# Mutating a minibinder against a DUF4174 domain-containing protein

The target is a DUF4174 domain-containing protein from Alphaproteobacteria.

Target sequence: MLGLAAVVAGPVLAQKTAPQGWLLQEQVMSGINDLTLAWYAPGSGDVLAAFNCQKGYSDVVFTAYTDRPKAGTKAAKLALKNGMQHVVMEAISGDMHGRYSVGGITSFQSELVDLLKGPFTILVDGVEVGRFSTTTAQKEFDRIIAACPPRAARN

Starting binder: MPRPKRPSTPRQALASLMRRIIATYYQVNPDVPPPDPELERLLEAYERGEIDLTDDDEAVLLAAMTRPR

Structure prediction before any mutation:
């Protein structure tokens, strides 16, 4: 038996396996540790949602990627919701490479952290654009939440 | 020279959010074409109050980054 006749050519063109599910990426940009936790759709590998923050800062950028709304209106509200919590953000939106990007700022305060412990829905101007779960990424969520603590609430 | 500061005006905050949304997009989609170099100049002009980013201007900036041929 010829050991592993490794087929070196196998991974050539579509080599890079598309990420699937939640993936946490960290990089240092100009001395700042930037964390991005994004959901990649199974099959297509399209990013549908992402959390971004800079370590030690409380601002959390949340982005959803969806189809462009009809009639030329721009999305103005972005929300995460479950049965108990409803975290709402003012949003900016626009086309990006044929995908519609909707982004806002929030923080990992207790309401959002509790929401992220289970399944949740993303809403763009009140319309559901996706349903998500964190069960396969609890370590990743714990890491980004710990990196970007909210402003102290003790006053 | 680095750009370390947190945004201090509403325009700076919006431009910072746009830059982070755009940067996040390229981080998670490495195979798309790079942004138009003019984009950063337009965001800086917006921050200085020299232009407004209306719905049309924002859409043009974002769409012009990368139309596939």
């Amino acid at each position: 038996m010829l050991g592993l006749a490794a087929v070196v050519a196998g991974p050539v063109l579509a080599q890079k396996t598309a990420p699937q599910g939640w993936l946490l990426q960290e990089q240092v940009m100009s001395g700042i540790n930037d964390l991005t936790l994004a959901w990649y759709a199974p099959g297509s590998g399209d990013v549908l949602a992402a959390f971004n923050c800079q370590k030690g800062y409380s601002d959390v950028v949340f982005t959803a990627y969806t189809d462009r709304p009809k009639a030329g209106t721009k999305a103005a509200k972005l929300a995460l919701k479950n049965g108990m919590q409803h975290v709402v953000m003012e949003a900016i939106s626009g086309d990006m490479h044929g995908r519609y990007s909707v982004g806002g700022i929030t923080s990992f305060q207790s309401e959002l952290v509790d929401l992220l412990k289970g399944p949740f829905t993303i809403l763009v101007d009140g319309v559901e654009v996706g349903r998500f779960s964190t069960t396969t990424a609890q370590k990743e969520f714990d890491r980004i939440i710990a990196a970007c603590p909210p402003r102290a609430a003790r006053n | 020279m680095p750009r370390p500061k947190r945004p201090s005006t509403p325009r700076q905050a919006l431009a910072s959010l746009m830059r982070r949304i755009i940067a996040t997009y390229y981080q998670v989609n490495p195979d798309v074409p790079p942004p138009d170099p003019e984009l950063e100049r337009l965001l800086e002009a917006y921050e200085r109050g020299e232009i407004d980013l209306t719905d049309d201007d924002e859409a043009v900036l974002l769409a012009a980054m990368t139309r596939p041929r």

All structures and outcomes here come from computation, not from experiment.

## Trial 1: R6E + R20Y

R6E + R20Y is predicted to bind worse than the starting design, our initial reference. Binder Arg6 is a loop residue with no lasting target contact, whereas Arg20, in helix 1, hydrogen-bonds to target Asn52 and rests against Val61. Tyrosine may lack the reach and flexibility for that job, but the variant cannot be placed reliably, so this is a guess.

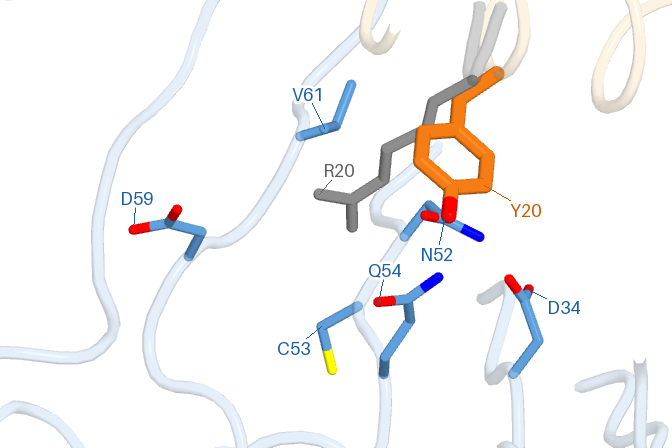
R20Y, overlaid on the earlier pose near target Asn52, Asp59 and Val61, with the old side chain gray, the new one orange and target residues blue. Each close-up shows one of several predicted models, with close polar atoms joined by dashes; the text goes by what most predictions agree on, which may be fewer bonds.

## Trial 2: R20K + V28S

By the score, R20K + V28S is inferior to the reference. Lysine keeps the charge at binder position 20 but loses arginine's broad hydrogen-bonding group. Serine puts a polar group where binder Val28, also in helix 1, meets target Val47. Either could hurt, and no dependable pose emerges to tell them apart.

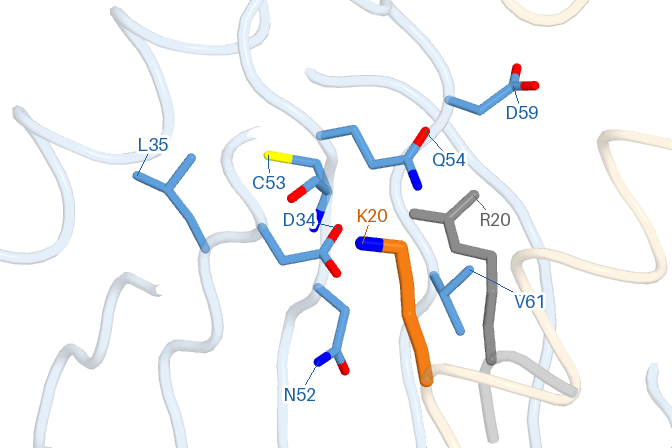
R20K beside target Asp34, Asn52, Asp59 and Val61.

## Trial 3: L17Y + R20Y

L17Y + R20Y is predicted to bind worse. Binder Leu17, in helix 1, lies against target Ile92, Gly104 and Ile105, a nonpolar surface where tyrosine may be too bulky. The variant's position is uncertain, though, and losing Arg20 could account for the result by itself.

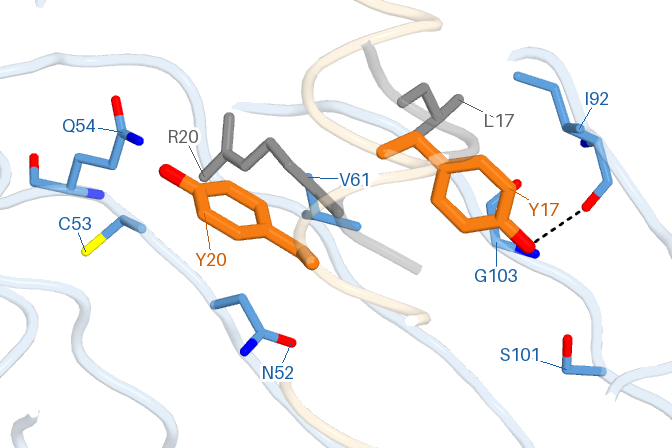
L17Y + R20Y near target Asn52, Val61, Ile92 and Gly103.

## Trial 4: V32I + E58T

V32I + E58T comes out about level with the reference. At binder loop position 32, isoleucine meets target His97 just as valine does. In helix 3, Thr58 gives up the glutamate's salt bridge to target Lys74 and only grazes Ile92. That bridge appears dispensable, as solvent-exposed ion pairs often are.

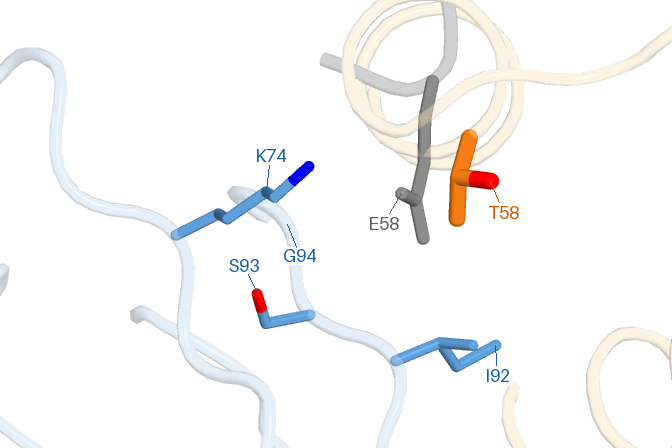
E58T with target Lys74, Ile92, Ser93 and Gly94.

## Trial 5: Y26E + A63I

The score hardly changes with Y26E + A63I. Binder Tyr26, in helix 1, hydrogen-bonds to target His97, and Ala63, in helix 3, brushes target Asp95. Neither replacement holds a contact, which suggests that these interactions contribute little here.

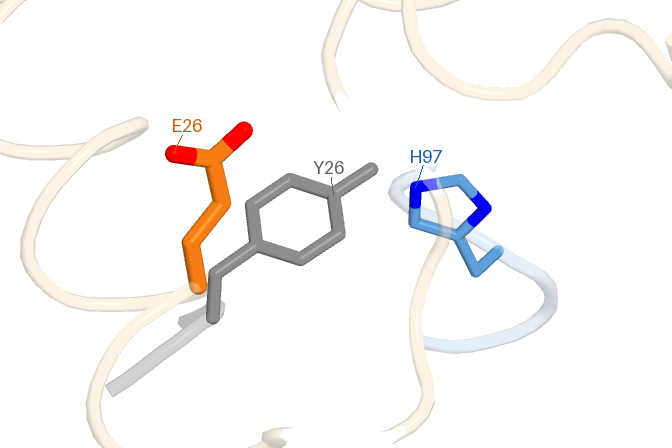
Y26E next to target His97.

## Trial 6: Y25L + Y26K

Y25L + Y26K is inferior by the score. Binder Tyr25, in helix 1, nestles among target Tyr65, Met96 and His97, and leucine cannot offer them a flat ring. Since position 26 tolerates glutamate, the lost ring at 25 is a reasonable suspect. Lysine may behave differently, however, and the modelled pose is too uncertain to check.

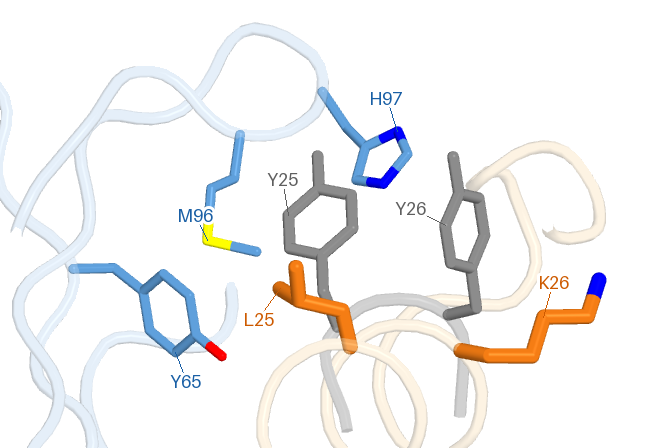
Y25L + Y26K beside target Tyr65, Met96 and His97.

## Trial 7: M18L + V28W

M18L + V28W is predicted to bind worse. Binder Met18, in helix 1, touches target Ile92, and leucine is a similarly sized but more rigid substitute. Tryptophan is far larger than Val28 and could crowd the area around target Val47. Without a trustworthy placement, neither mutation can be singled out.

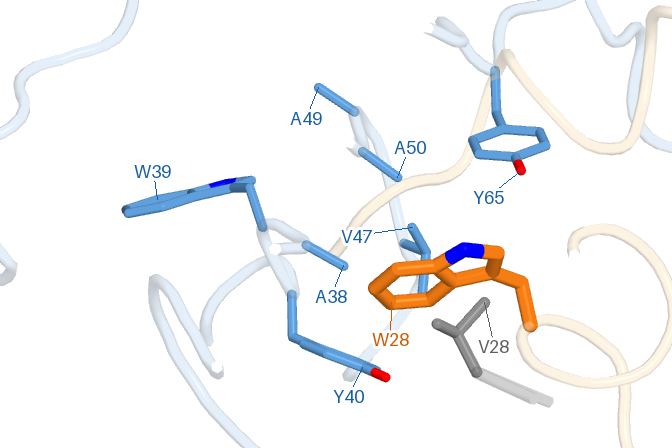
V28W, overlaid on the earlier pose near target Ala38, Tyr40, Val47 and Tyr65.

## Trial 8: Y25F + T66S

Y25F + T66S is superior by the score and becomes the reference. Binder Phe25 keeps the contacts with target Tyr65, Met96 and His97 and adds Arg99, while Ser66, in a loop, lets go of threonine's contact with His97. Plausibly the site suits a ring without a hydroxyl, which is costly to bury unpaired, although the two mutations are not tested separately.

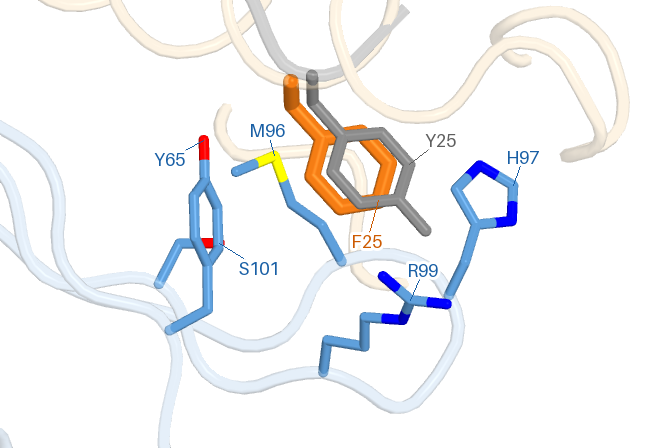
Y25F among target Tyr65, Met96, His97 and Arg99.

## Trial 9: M65F + P68R

M65F + P68R makes no appreciable difference to predicted binding. Binder position 65, in helix 3, and position 68, in the tail, have no persistent target contact before or after. The new ring and charge seem to find no partner.

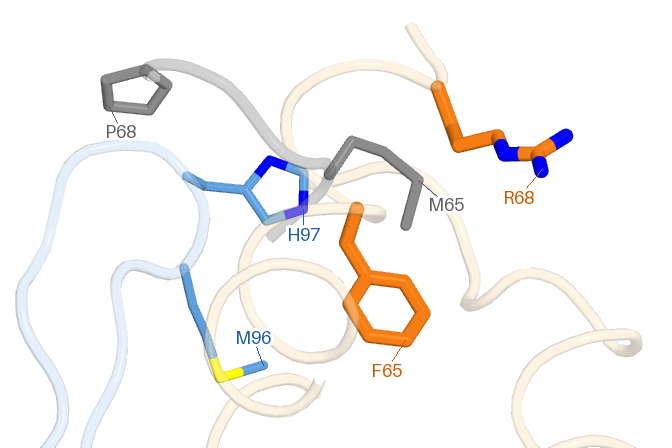
M65F + P68R near target Met96 and His97, with the old binder overlaid on the new pose.

## Trial 10: A59D + M65F

A59D + M65F roughly ties with the reference. In binder helix 3, Ala59 skims target Lys74, but aspartate forms no lasting contact despite the complementary charge. Phe65 does reach target Met96 this time, with no evident net benefit.

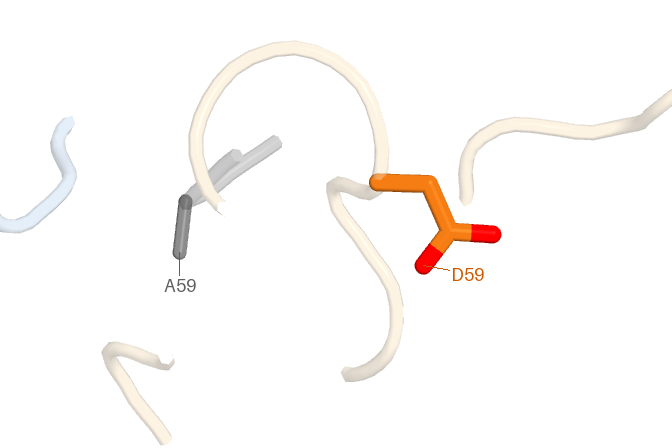
A59D, with the old binder overlaid on the new pose and no target residue close enough to draw.

## Trial 11: F25L + D55Q

Predicted binding is worse with F25L + D55Q, and the variant has no well-defined pose. Binder Asp55, in helix 3, has no regular target contact, whereas Phe25 sits among target Tyr65, Met96, His97 and Arg99. Leucine at 25 has now fared poorly with two different partner mutations, suggesting that this site needs an aromatic ring and not just hydrophobicity.

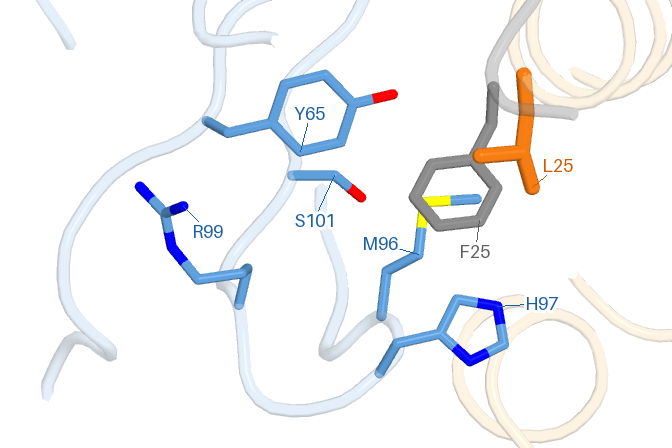
F25L among target Tyr65, Met96, His97 and Arg99.

## Trial 12: E47R + M65F

E47R + M65F is predicted to bind far better and becomes the reference, keeping Y25F + T66S. The binder shifts on the target. Its Phe65 now lies against target Thr73, Ile92, Ser93, Gly94 and Met96, and forms a backbone-to-backbone hydrogen bond with Asp95. In helix 2, where Glu47 has no stable contact, Arg47 lightly touches target Gln27, Met29, Ile32 and Gln54.

Elsewhere, binder Val28 gains target Tyr65 as Phe25 leaves it, and binder Asn29 reaches target Arg99. Binder Arg20 loses a hydrogen bond to target Asn52, and binder Gln27 trades its hydrogen bond to target Thr36 for packing.

M65F brings no gain in trials 9 and 10, so the ring alone seems insufficient. The charge reversal at 47 may favor a pose in which the ring can settle, but E47R is never tried alone.

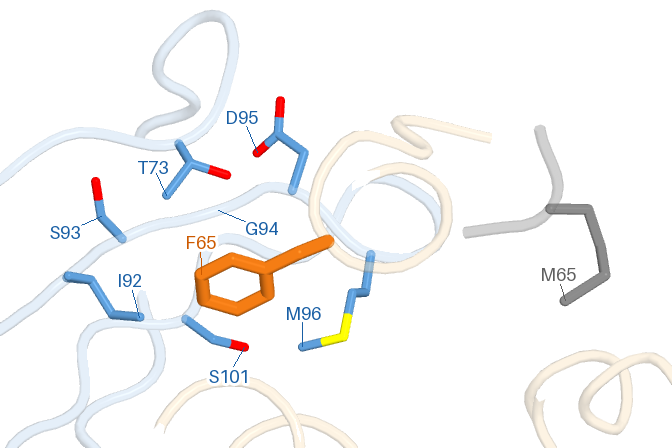
M65F beside target Thr73, Ile92, Gly94, Asp95 and Met96, with the old binder overlaid on the new pose.

## Trial 13: Y46N + P68S

Y46N + P68S scores much like the new reference. In binder helix 2, Asn46 retains a backbone hydrogen bond to target Gln54 but loses tyrosine's packing there and its bond to Asn52. Binder Arg20 picks up Asn52, perhaps compensating. Ser68 preserves proline's backbone bond with target Gly98, which needs no particular side chain.

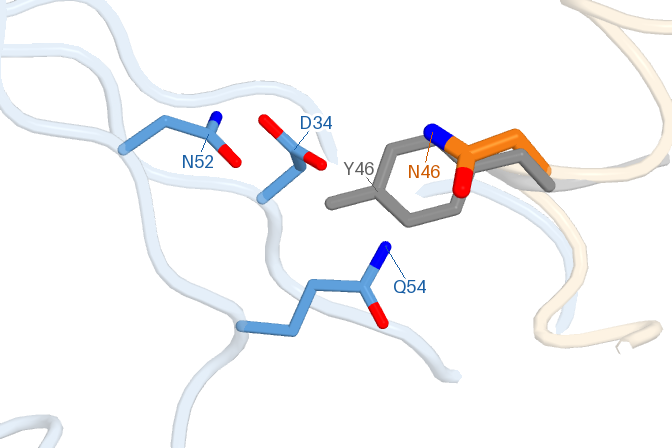
Y46N with target Asp34, Asn52 and Gln54.

## Trial 14: N29T + P68H

The score rates N29T + P68H inferior. Binder Asn29, just past helix 1, hydrogen-bonds to and leans on target Arg99, whereas threonine merely brushes target Val47. Binder Phe25 also loses Arg99. His68 keeps the backbone bond to target Gly98 and adds a hydrogen bond and packing with Asp95, so the loss around Arg99 is the likelier cause.

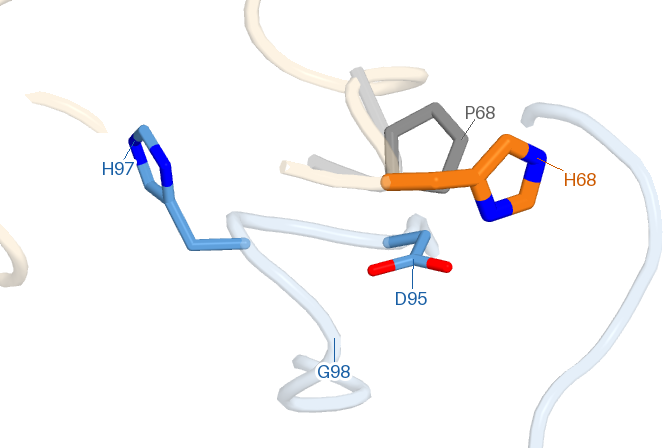
P68H near target Asp95, His97 and Gly98.

## Trial 15: R3L + R69H

R3L + R69H leaves predicted binding essentially unchanged. Near the binder's N-terminus, Leu3 covers target Tyr57 as arginine does and also meets Gly56, while binder Arg6 gains a salt bridge to target Asp59. At the C-terminus, His69 maintains the backbone hydrogen bond to target His97. The existing contacts survive, and the extra ones apparently add little.

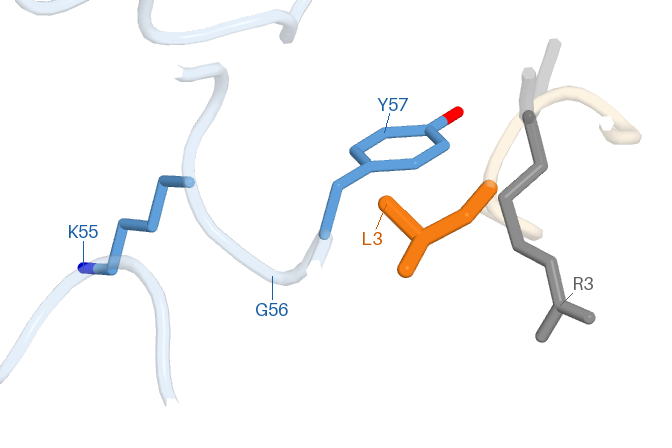
R3L beside target Lys55, Gly56 and Tyr57.

## Trial 16: A64I + R69L

A64I + R69L is far inferior by the score. Binder Ala64, in helix 3, just touches target Asp95 and Met96, but isoleucine holds neither. Leu69 loses the backbone bond to target His97 and only grazes Asp95. Farther away, binder Arg20 swaps its bond to the target Asp59 backbone for one to Asn52, and binder Asn29 loses packing on target Arg99.

A branched residue beside Phe65 may disturb how the helix and tail sit, or position 69 may prefer a polar residue. The contacts do not fully explain so large a drop.

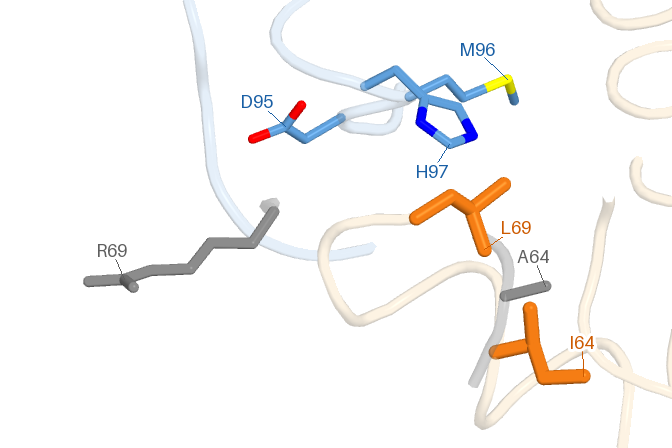
A64I + R69L near target Asp95, Met96 and His97, with the old binder overlaid on the new pose.

## Trial 17: V28A + R47K

V28A + R47K is predicted to bind worse. Binder Ala28 keeps the backbone bond to target Tyr40 and the contact with Val47, but no longer reaches Ala38 or Tyr65, probably leaving a gap. Lys47 hydrogen-bonds to target Gln27 and rests on Met29, and binder Arg20 gains a salt bridge to target Asp59. These gains may not offset the lost packing and the loss of binder Asn29's hydrogen bond to target Arg99.

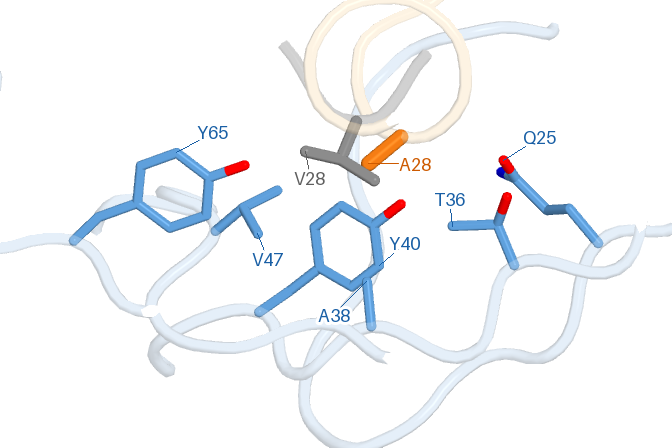
V28A among target Ala38, Tyr40, Val47 and Tyr65.

## Trial 18: R47K + L62M

R47K + L62M is inferior to the reference by the score. Binder Lys47 forms a backbone bond with target Ser30, while Met62, in helix 3, loses leucine's slight touch on target Thr73. Binder Arg3 leaves target Tyr57, and binder Arg20 again switches from target Asp59 to Asn52. Both R47K variants fare worse, hinting that arginine supplies more than charge, though its light contacts do not show what, and each variant carries a second mutation.

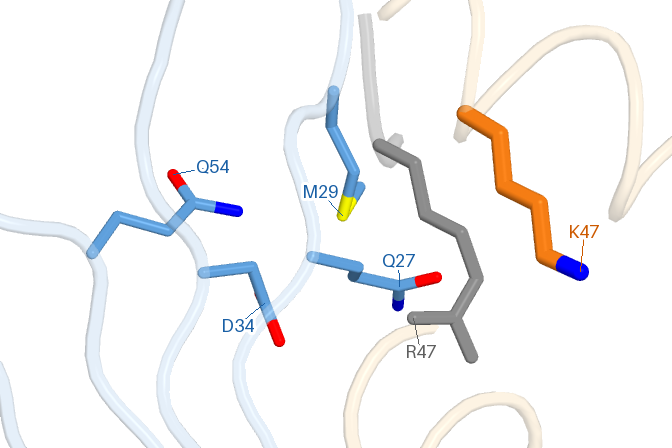
R47K near target Gln27, Met29, Asp34 and Gln54.

## The resulting design

The best design is that of trial 12, carrying Y25F + E47R + M65F + T66S. It is predicted to bind far better than the start, with a confidently modelled interface.

Final binder: MPRPKRPSTPRQALASLMRRIIATFYQVNPDVPPPDPELERLLEAYRRGEIDLTDDDEAVLLAAFSRPR

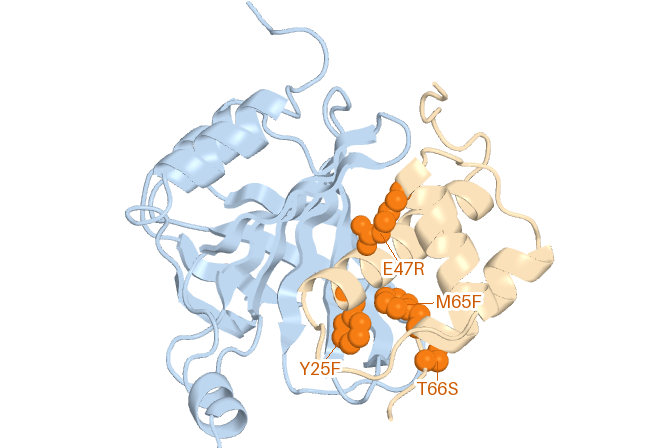
The whole final complex, with the target pale blue, the binder pale orange and side chains that differ from the start as orange spheres.

## What this target wants from a binder

The predictions favor a nonpolar face on binder helix 1, with Leu14, Leu17, Met18 and Ile21 gathered around target Ile92. They favor an aromatic ring at binder position 25, best seen as phenylalanine, against target Met96, His97 and Arg99. Position 28 appears to need a medium-sized hydrophobic residue, with valine fitting among target Ala38, Val47 and Tyr65.

Among polar residues, the predictions support keeping binder Arg20 near target Asn52 and Asp59, and binder Asn29 against target Arg99. The largest gain pairs binder Arg47 with Phe65, whose ring covers the target strand from Ile92 to Met96. Beyond it, the binder's tail makes backbone hydrogen bonds to target Asp95, His97 and Gly98.

Binder positions 3, 26, 32, 46, 58 and 68 each tolerate at least one substitution. The choices to avoid are tyrosine or lysine at 20, leucine at 25, serine, alanine or tryptophan at 28, threonine at 29, lysine at 47, and especially A64I + R69L. Since every trial changes two residues, these predicted preferences are firmest where several variants agree.